# Recognition of N-acetylglucosamine-induced protein 1 by a minibinder

The target was N-acetylglucosamine-induced protein 1 from Helotiales incertae sedis.

Target sequence: MAAAPFHLTETDRATLSMTDEEFVPYTWKDLKAAIAKNDLSILPRSPSNLRRYIDWSQEIISNKSSTATFLLQSRLLWVDPESSQPPDRQIRPNNPEPFADESDYKIIYNDWPYGLTVDITHVVVWMKTRLAVNEQGELTPESKARVEEFVDRTFTQRMRIEGASDDSVMYFKNIPKLQSVGTVEHFHVLLRGAKKGLLDEWTQCDVPMYLR

Starting minibinder: MTREEAEDVSEKLEEEYYLDPEEVEEFLRLLREALAASDEPMIPVYFEGRNFIYYDGRIYAFGNY

Co-folded model of the target and the binder:
Amino acid sequence: MAAAPFHLTETDRATLSMTDEEFVPYTWKDLKAAIAKNDLSILPRSPSNLRRYIDWSQEIISNKSSTATFLLQSRLLWVDPESSQPPDRQIRPNNPEPFADESDYKIIYNDWPYGLTVDITHVVVWMKTRLAVNEQGELTPESKARVEEFVDRTFTQRMRIEGASDDSVMYFKNIPKLQSVGTVEHFHVLLRGAKKGLLDEWTQCDVPMYLR
Amino acid sequence: MTREEAEDVSEKLEEEYYLDPEEVEEFLRLLREALAASDEPMIPVYFEGRNFIYYDGRIYAFGNY
Repeated sequence: MAAAPFHLTETDRATLSMTDEEFVPYTWKDLKAAIAKNDLSILPRSPSNLRRYIDWSQEIISNKSSTATFLLQSRLLWVDPESSQPPDRQIRPNNPEPFADESDYKIIYNDWPYGLTVDITHVVVWMKTRLAVNEQGELTPESKARVEEFVDRTFTQRMRIEGASDDSVMYFKNIPKLQSVGTVEHFHVLLRGAKKGLLDEWTQCDVPMYLR
Repeated sequence: MTREEAEDVSEKLEEEYYLDPEEVEEFLRLLREALAASDEPMIPVYFEGRNFIYYDGRIYAFGNY
């Protein structure tokens, strides 16, 4: 195991000492508790995903890239590195109102998710528009209502049509000071029991880095 | 670390990672200490719960978004 380029917690070090079979994944209940406590930093990745994440981070650094550049150029495809236009002009939204234009957001898998049970899917909603926050970095009431309306319409109602319980969708947004990608607006959606057909529809048949 | 490199790091910390001027000053102090203590090319700085890496005049951040 090559040394990680960044700080590893005691939990991370313990995780790297075990196999995926020995690792006990976190459940929906565990995830819900972590979100309620706003304490997601305690949820580890699985051993294999943590190793892939470490390897990827070394590659990002060696290529003089960044997480944001990787996302914009390789995952979201919002920035063409061969374009003469600077990135900020390439990611200009068609409509300044959040969620109003489908071309202004994209749903993809989290590339390096927590070590969760297989029934849980972690996607990220990336946006070309910003969501207003207060002085503490928390969503304003207006922005929170917009996110909740979007999540309900896009995920919850569709899951309900397929027979999922009312307790099958959660979302959260890290305040800016906790984000590893602060330049591109986003929030996280966790889905319990989402079917492949819906996942393919939402993500446009995306394949996360940890499956490649 | 050169003055120009420190200015580039400071700008990125403020614009991309939302550090205020006092936090940037503390970050740079920690980075300079780490650089003085290590010959490694990649220098980790753990700051307010976030993992940063300094390498060849650039700052990188990693986490779970």

All structures and shifts in binding were computed predictions, unconfirmed by measurement.

## The aromatic residues near the binder's C-terminus

The first variant combined F62Q and Y65F, which produced much weaker predicted binding than the starting design. The binder's Phe62 had nestled among the target's Phe6, Tyr53, Trp56, Ser57, Ile60 and Ile61, while its Tyr65 lay against the target's Leu71, Asn110, Trp126, Val181 and His188. The variant could not be placed reliably on the target. A polar glutamine would suit the largely nonpolar site of Phe62 poorly, although the missing tyrosine hydroxyl may also have mattered.

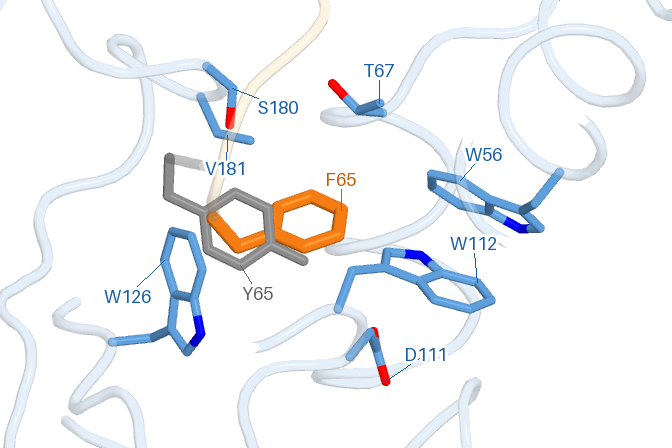
The Y65F change, with the old side chain in gray, the new one in orange and target residues, including Trp56, Asp111 and Trp126, in blue. Here and below, any dashes link polar atoms that lie close in one sampled model; only those that persist from model to model count as bonds in the text.

Y18F, I53F and F62K left the modelled hold on the target far looser than that of the starting design. The binder's Tyr18 had hydrogen-bonded to the target's Arg130 and Gly182 backbone, and its Ile53 had touched the target's Pro5, Phe6 and Ile61. No dependable complex emerged. Burying a charge at binder position 62 was a plausible cost, inseparable here from the lost hydroxyl at 18 and the added bulk at 53.

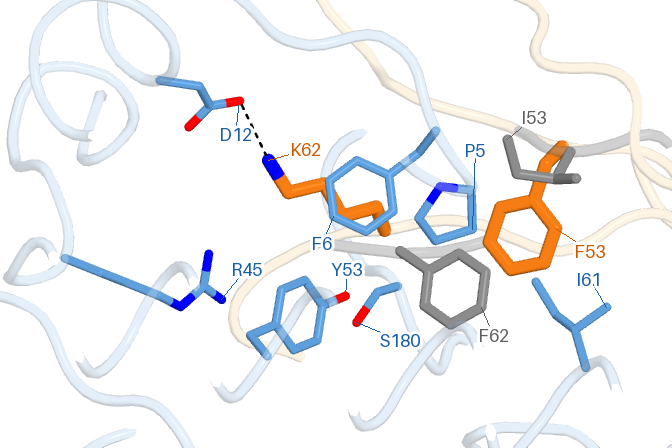
The F62K and I53F changes beside the target's Pro5, Phe6, Tyr53 and Ile61.

## The binder's sheet and adjoining loops

With E16Y, R50F, N51S and R58M, predicted binding went down sharply from the starting level. The binder's Arg50, Asn51 and Arg58 had hydrogen-bonded to the target backbone at Lys177, His7 and Lys64, respectively, and its Glu16 had rested on the target's Thr183. The new contacts were uncertain, but phenylalanine and methionine side chains cannot donate such bonds, and serine has less reach than asparagine.

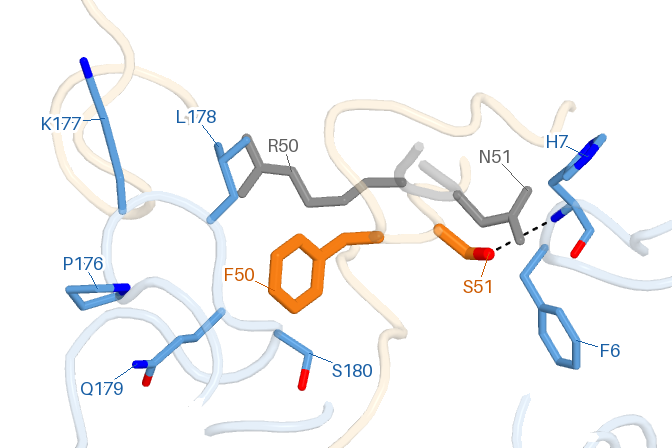
The R50F and N51S changes near the target's Phe6, His7, Lys177 and Leu178.

L30R with M42K made what was probably a better binder than the starting design, according to the prediction. Binder position 30 had no lasting contact with the target before or after. Lys42 preserved the methionine's contact with the target's Ile61 and added a hydrogen bond to Gln58 on the same helix. A long aliphatic stem with a polar tip may suit this mixed surface, though neither change was tested alone. Both were carried forward in the best design so far.

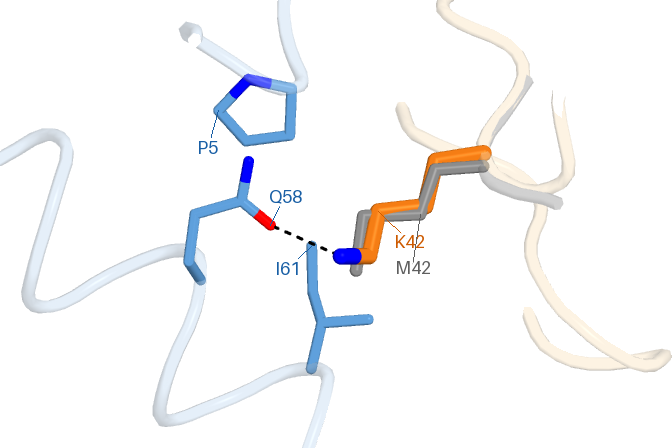
The M42K change with the target's Pro5, Gln58 and Ile61.

With K42V, N51T and G63L, the binder was expected to bind far less tightly than the best design so far. Its Lys42 had bonded to the target's Gln58, its Asn51 to the target's His7 backbone, and its Gly63 backbone to the target's Arg45 and Tyr53. The model gave no trustworthy arrangement. Valine could not have supplied the lysine's bond, and leucine may have obstructed the close approach that glycine allowed.

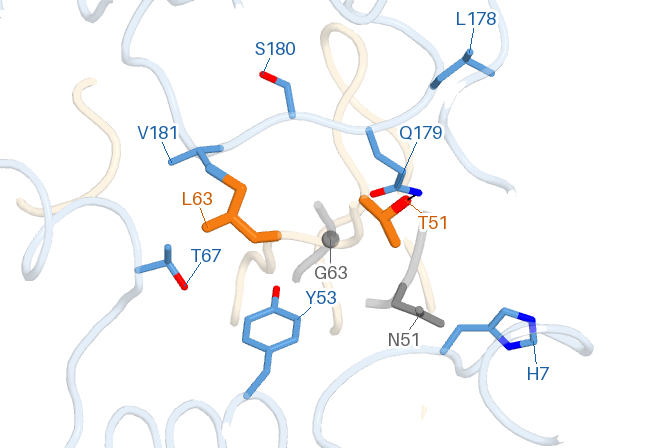
The G63L and N51T changes near the target's His7, Tyr53 and Ser180.

E16R and P44S together produced weaker computed binding. The binder's Arg16 lay on the target's Thr183, as glutamate had. Its Pro44 had only grazed the target's Pro5, Phe6 and His7, whereas serine hydrogen-bonded to that histidine's backbone. The binder's Asn64 also gained backbone bonding to the target's Ser180, but its Phe62 lost contact with the target's Tyr53. The added hydrogen bonds may not have repaid the lost aromatic packing, and the pair was not kept.

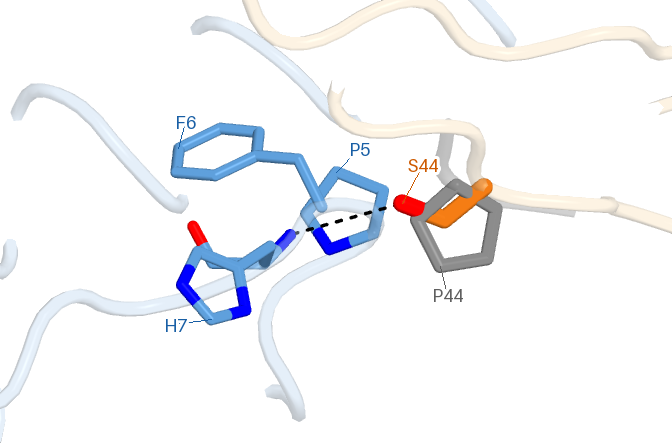
The P44S change beside the target's Pro5, Phe6 and His7.

Y55A and G63N left the predicted hold much looser than in the best design so far, and the binder's position became uncertain. Alanine removed the ring with which the binder's Tyr55 had met the target's Ile61. Asparagine, like leucine earlier, added a side chain where the binder's backbone had bonded to the target's Arg45 and Tyr53. That position may have needed the small size or conformational freedom of glycine.

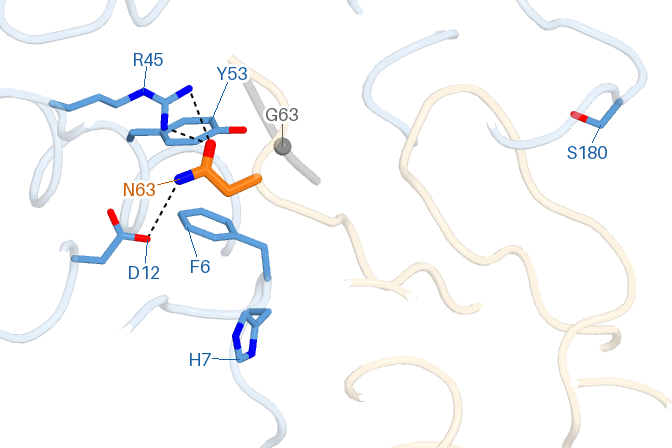
The G63N change with the target's Asp12, Arg45 and Tyr53.

With Y17L, I53V and R58D, predicted binding went up greatly. Binder residue 17 only brushed the target in either form. The smaller Val53 retained contact with the target's Pro5 and Phe6 and also met Ile61 there, as isoleucine had in the starting model but not in the best design so far. Asp58 gave up the arginine's contacts with the target's Lys64.

Elsewhere, the binder's Lys42 gained a hydrogen bond to the target's Ser62, and its Tyr46 and Tyr55 settled against the target's Thr9 and Lys64, respectively, while its Tyr18 and Arg50 lost some contacts. The sheet may have seated better, or removing a positive charge near the target's Lys64 may have eased repulsion. No single change could be credited, and all three were carried forward.

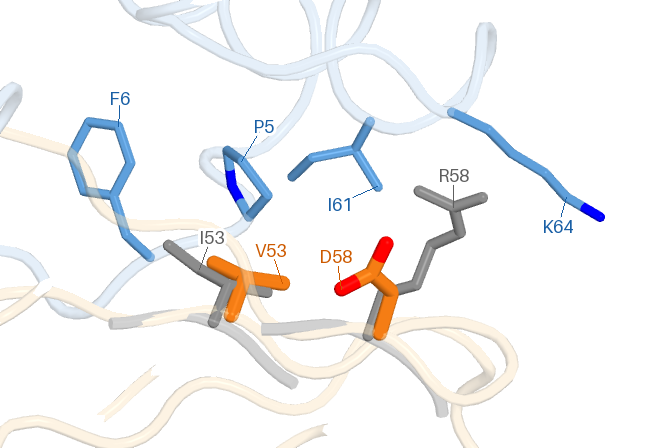
The I53V and R58D changes with the target's Pro5, Phe6, Ile61 and Lys64.

## The binder's terminal loop

The variant with P44I, D56E and Y65M was predicted to be a far worse binder than the new best design so far. The binder's Pro44 had touched the target's Phe6, its Asp56 had formed a salt bridge with the target's Lys64, and its Tyr65 had occupied a target site including Thr67, Leu71, Trp126 and Val181. No reliable binding mode was found. A flexible methionine may have filled that site less well than a flat ring, but the other changes could have contributed.

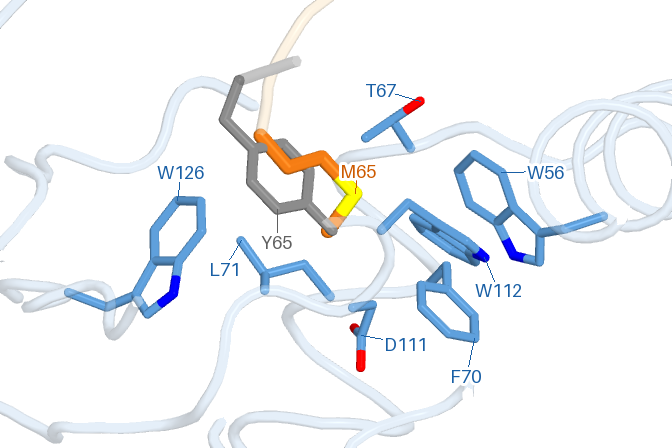
The Y65M change among the target's Thr67, Phe70, Leu71 and Trp126.

With E16Q, Y60Q, G63Q and N64W, the binder was expected to bind much less tightly. Its Gln16 still touched the target's Thr183, while its Gln60 traded packing against the target's Ile61 for contacts with the nearby Ser65 and Ser66. The binder's Gln63 kept the backbone bond to the target's Tyr53 but lost that to Arg45. Its Asn64 had bonded to the target's Asn110 and Trp112 backbone and leaned on Tyr114, whereas tryptophan merely skimmed the target's Ser41. The larger side chains apparently fitted this polar network poorly.

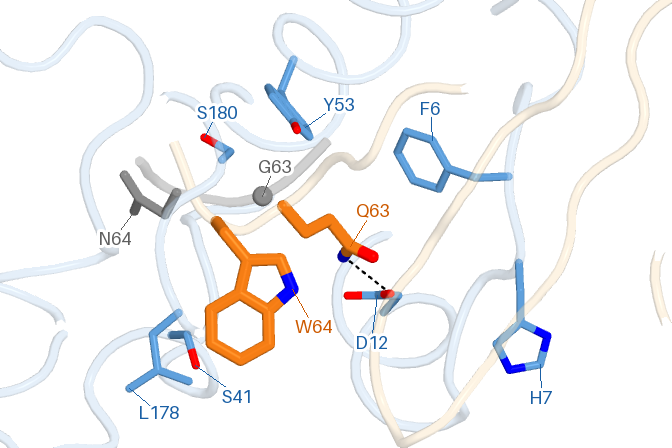
The N64W and G63Q changes near the target's Ser41, Tyr53 and Ser180.

## The rim of the interface

D8R, E14R, E48L and F52Y produced tighter predicted binding than the best design so far. None of these binder positions had been in sustained contact with the target, and afterwards only Leu48 came close, brushing the target's Leu178. The binder's Tyr18 nevertheless regained its bond to the target's Arg130, its Asp20 formed a salt bridge with the target's Lys177, and its Arg50 bonded to the target's Pro176 backbone. Its Tyr46 parted from the target's Thr9. The effect seemed indirect, and the contacts did not reveal which change caused it. All four were carried forward.

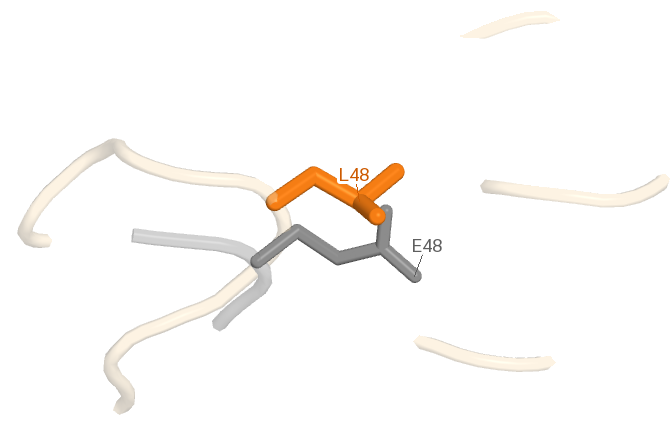
The E48L change, with no target residue near enough to be drawn.

## Contacts around the target's Phe6, Tyr53 and Asn110

Y46T, N51I and N64M left the modelled hold far looser than in this updated design. The binder's Thr46 scarcely reached the target's His7, on which tyrosine had rested. Its Ile51 still touched the target's Phe6 but could not bond to the His7 backbone. Its Met64 lost the bond to the target's Asn110, while gaining contact with Leu40 and backbone bonding to Ser180. The binder's Gly63 and Tyr65 also lost backbone bonds, suggesting that nonpolar packing substituted poorly for the directional bonds of the asparagines.

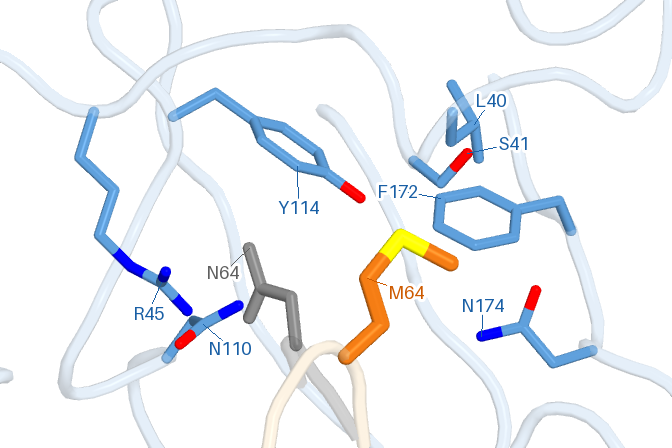
The N64M change with the target's Leu40, Arg45, Asn110 and Tyr114.

With E16Q, Y46K and F62Y, computed binding fell steeply. The original binder residues had lain against the target's Thr183, His7 and the site around Tyr53 and Trp56, respectively, and the variant had no convincing placement. Even an added hydroxyl may have been hard to accommodate at position 62, although replacing the Tyr46 ring with a charge offered another explanation.

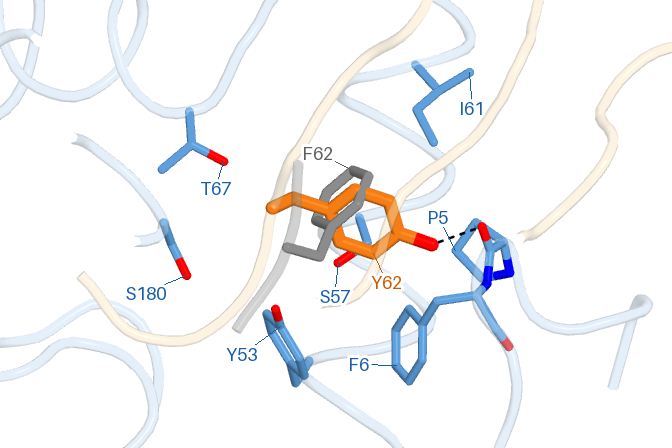
The F62Y change among the target's Phe6, Tyr53, Ser57 and Ile61.

L17F, P44L, N51Q and F62Q gave what was predicted to be a much poorer binder. The binder's Leu17 had been peripheral, but its Pro44, Asn51 and Phe62 had all gathered around the target's Phe6. The new geometry was unresolved, so disruption of this cluster remained an inference, consistent with the earlier variant containing F62Q.

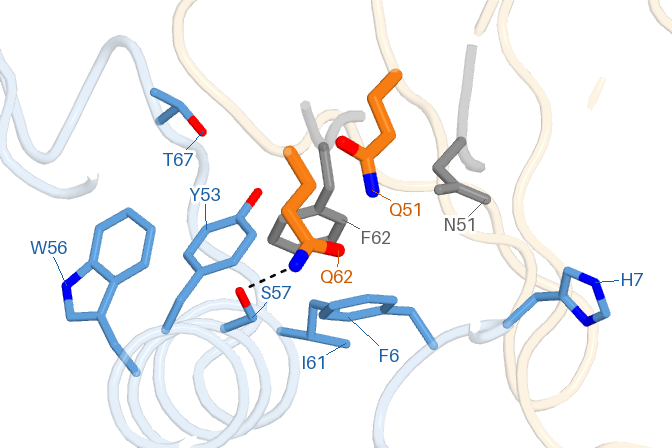
The F62Q and N51Q changes with the target's Phe6, His7, Tyr53 and Trp56.

With K42H, L48I, F62M and Y65R, the binder was expected to bind far less tightly, and no credible complex was obtained. Its Leu48 had hardly met the target, but its Lys42 had bonded to the target's Gln58 and Ser62, and both Phe62 and Tyr65 had been extensively packed. Removing both rings while bringing a charge toward the target's Val124 and Trp126 was a likely source of the loss.

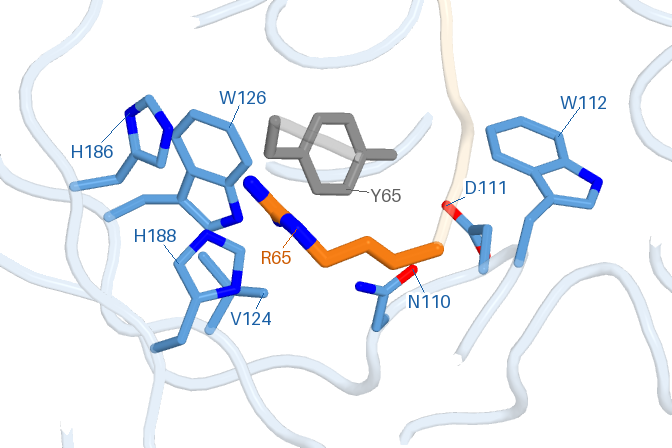
The Y65R change, overlaid on the earlier design's pose, with the target's Asn110, Val124, Trp126 and His188.

Y55F and F62I produced much weaker predicted binding than the best design so far. The binder's Phe55 stayed on the target's Ile61 but lost Lys64. Its Ile62 retained the target's Phe6 and Ile61 but no longer reached Tyr53, Trp56 or Ser57. Despite new contacts elsewhere, the binder's Asp20, Gly63 and Asn64 lost their links to the target's Lys177, Arg45 and Asn110, respectively. Hydrophobicity alone seemed insufficient at position 62, where the size and shape of the ring probably mattered too.

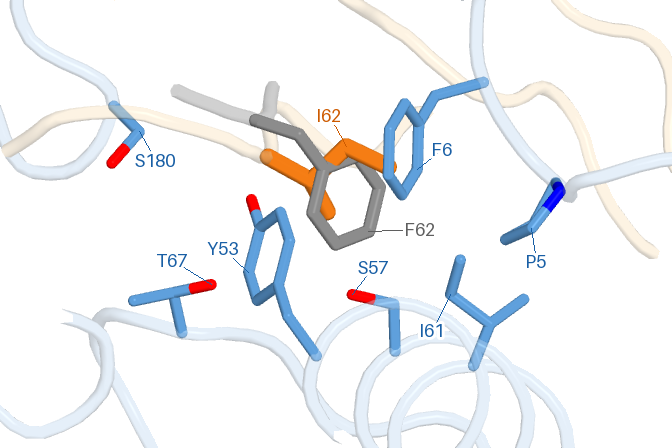
The F62I change beside the target's Phe6, Tyr53, Ser57 and Ile61.

## The interface as a whole

The best design overall carried D8R, E14R, Y17L, L30R, M42K, E48L, F52Y, I53V and R58D, and was predicted to bind far more tightly than the starting design.

Final minibinder: MTREEAERVSEKLREELYLDPEEVEEFLRRLREALAASDEPKIPVYFLGRNYVYYDGDIYAFGNY

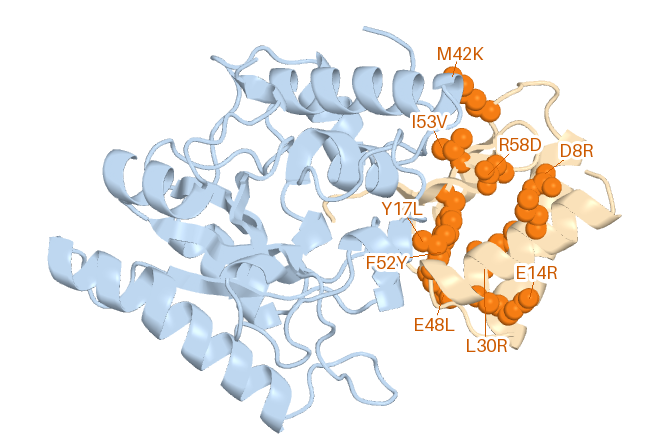
The whole final complex, with the target in pale blue, the binder in pale orange and side chains that differ from the start as orange spheres.

The predictions favored an intact binder segment from Phe62 to Tyr65. It offered a plain phenyl ring at 62 for the target's site around Phe6, Tyr53 and Trp56, glycine at 63 for backbone bonding, a compact amide at 64 for the target's Asn110, and tyrosine at 65 against the target's Leu71 and Trp126. Every variant that altered this segment or the binder's Asn51 fared far worse, although each carried several changes.

Around that core, the favored binder presented Pro44, Tyr46, Asn51 and a small nonpolar Val53 to the target's stretch from Pro5 to His7. Its Tyr55, Tyr60 and long, polar-tipped Lys42 covered the target's Ile61, while acidic side chains paired with the target's Lys64 and Lys177. Predicted gains came with changes at the edges of the core or away from the interface. The predictions argued against polar, charged or aliphatic replacements for the core rings, any side chain at binder position 63, and nonpolar substitutes for the hydrogen-bonding asparagines.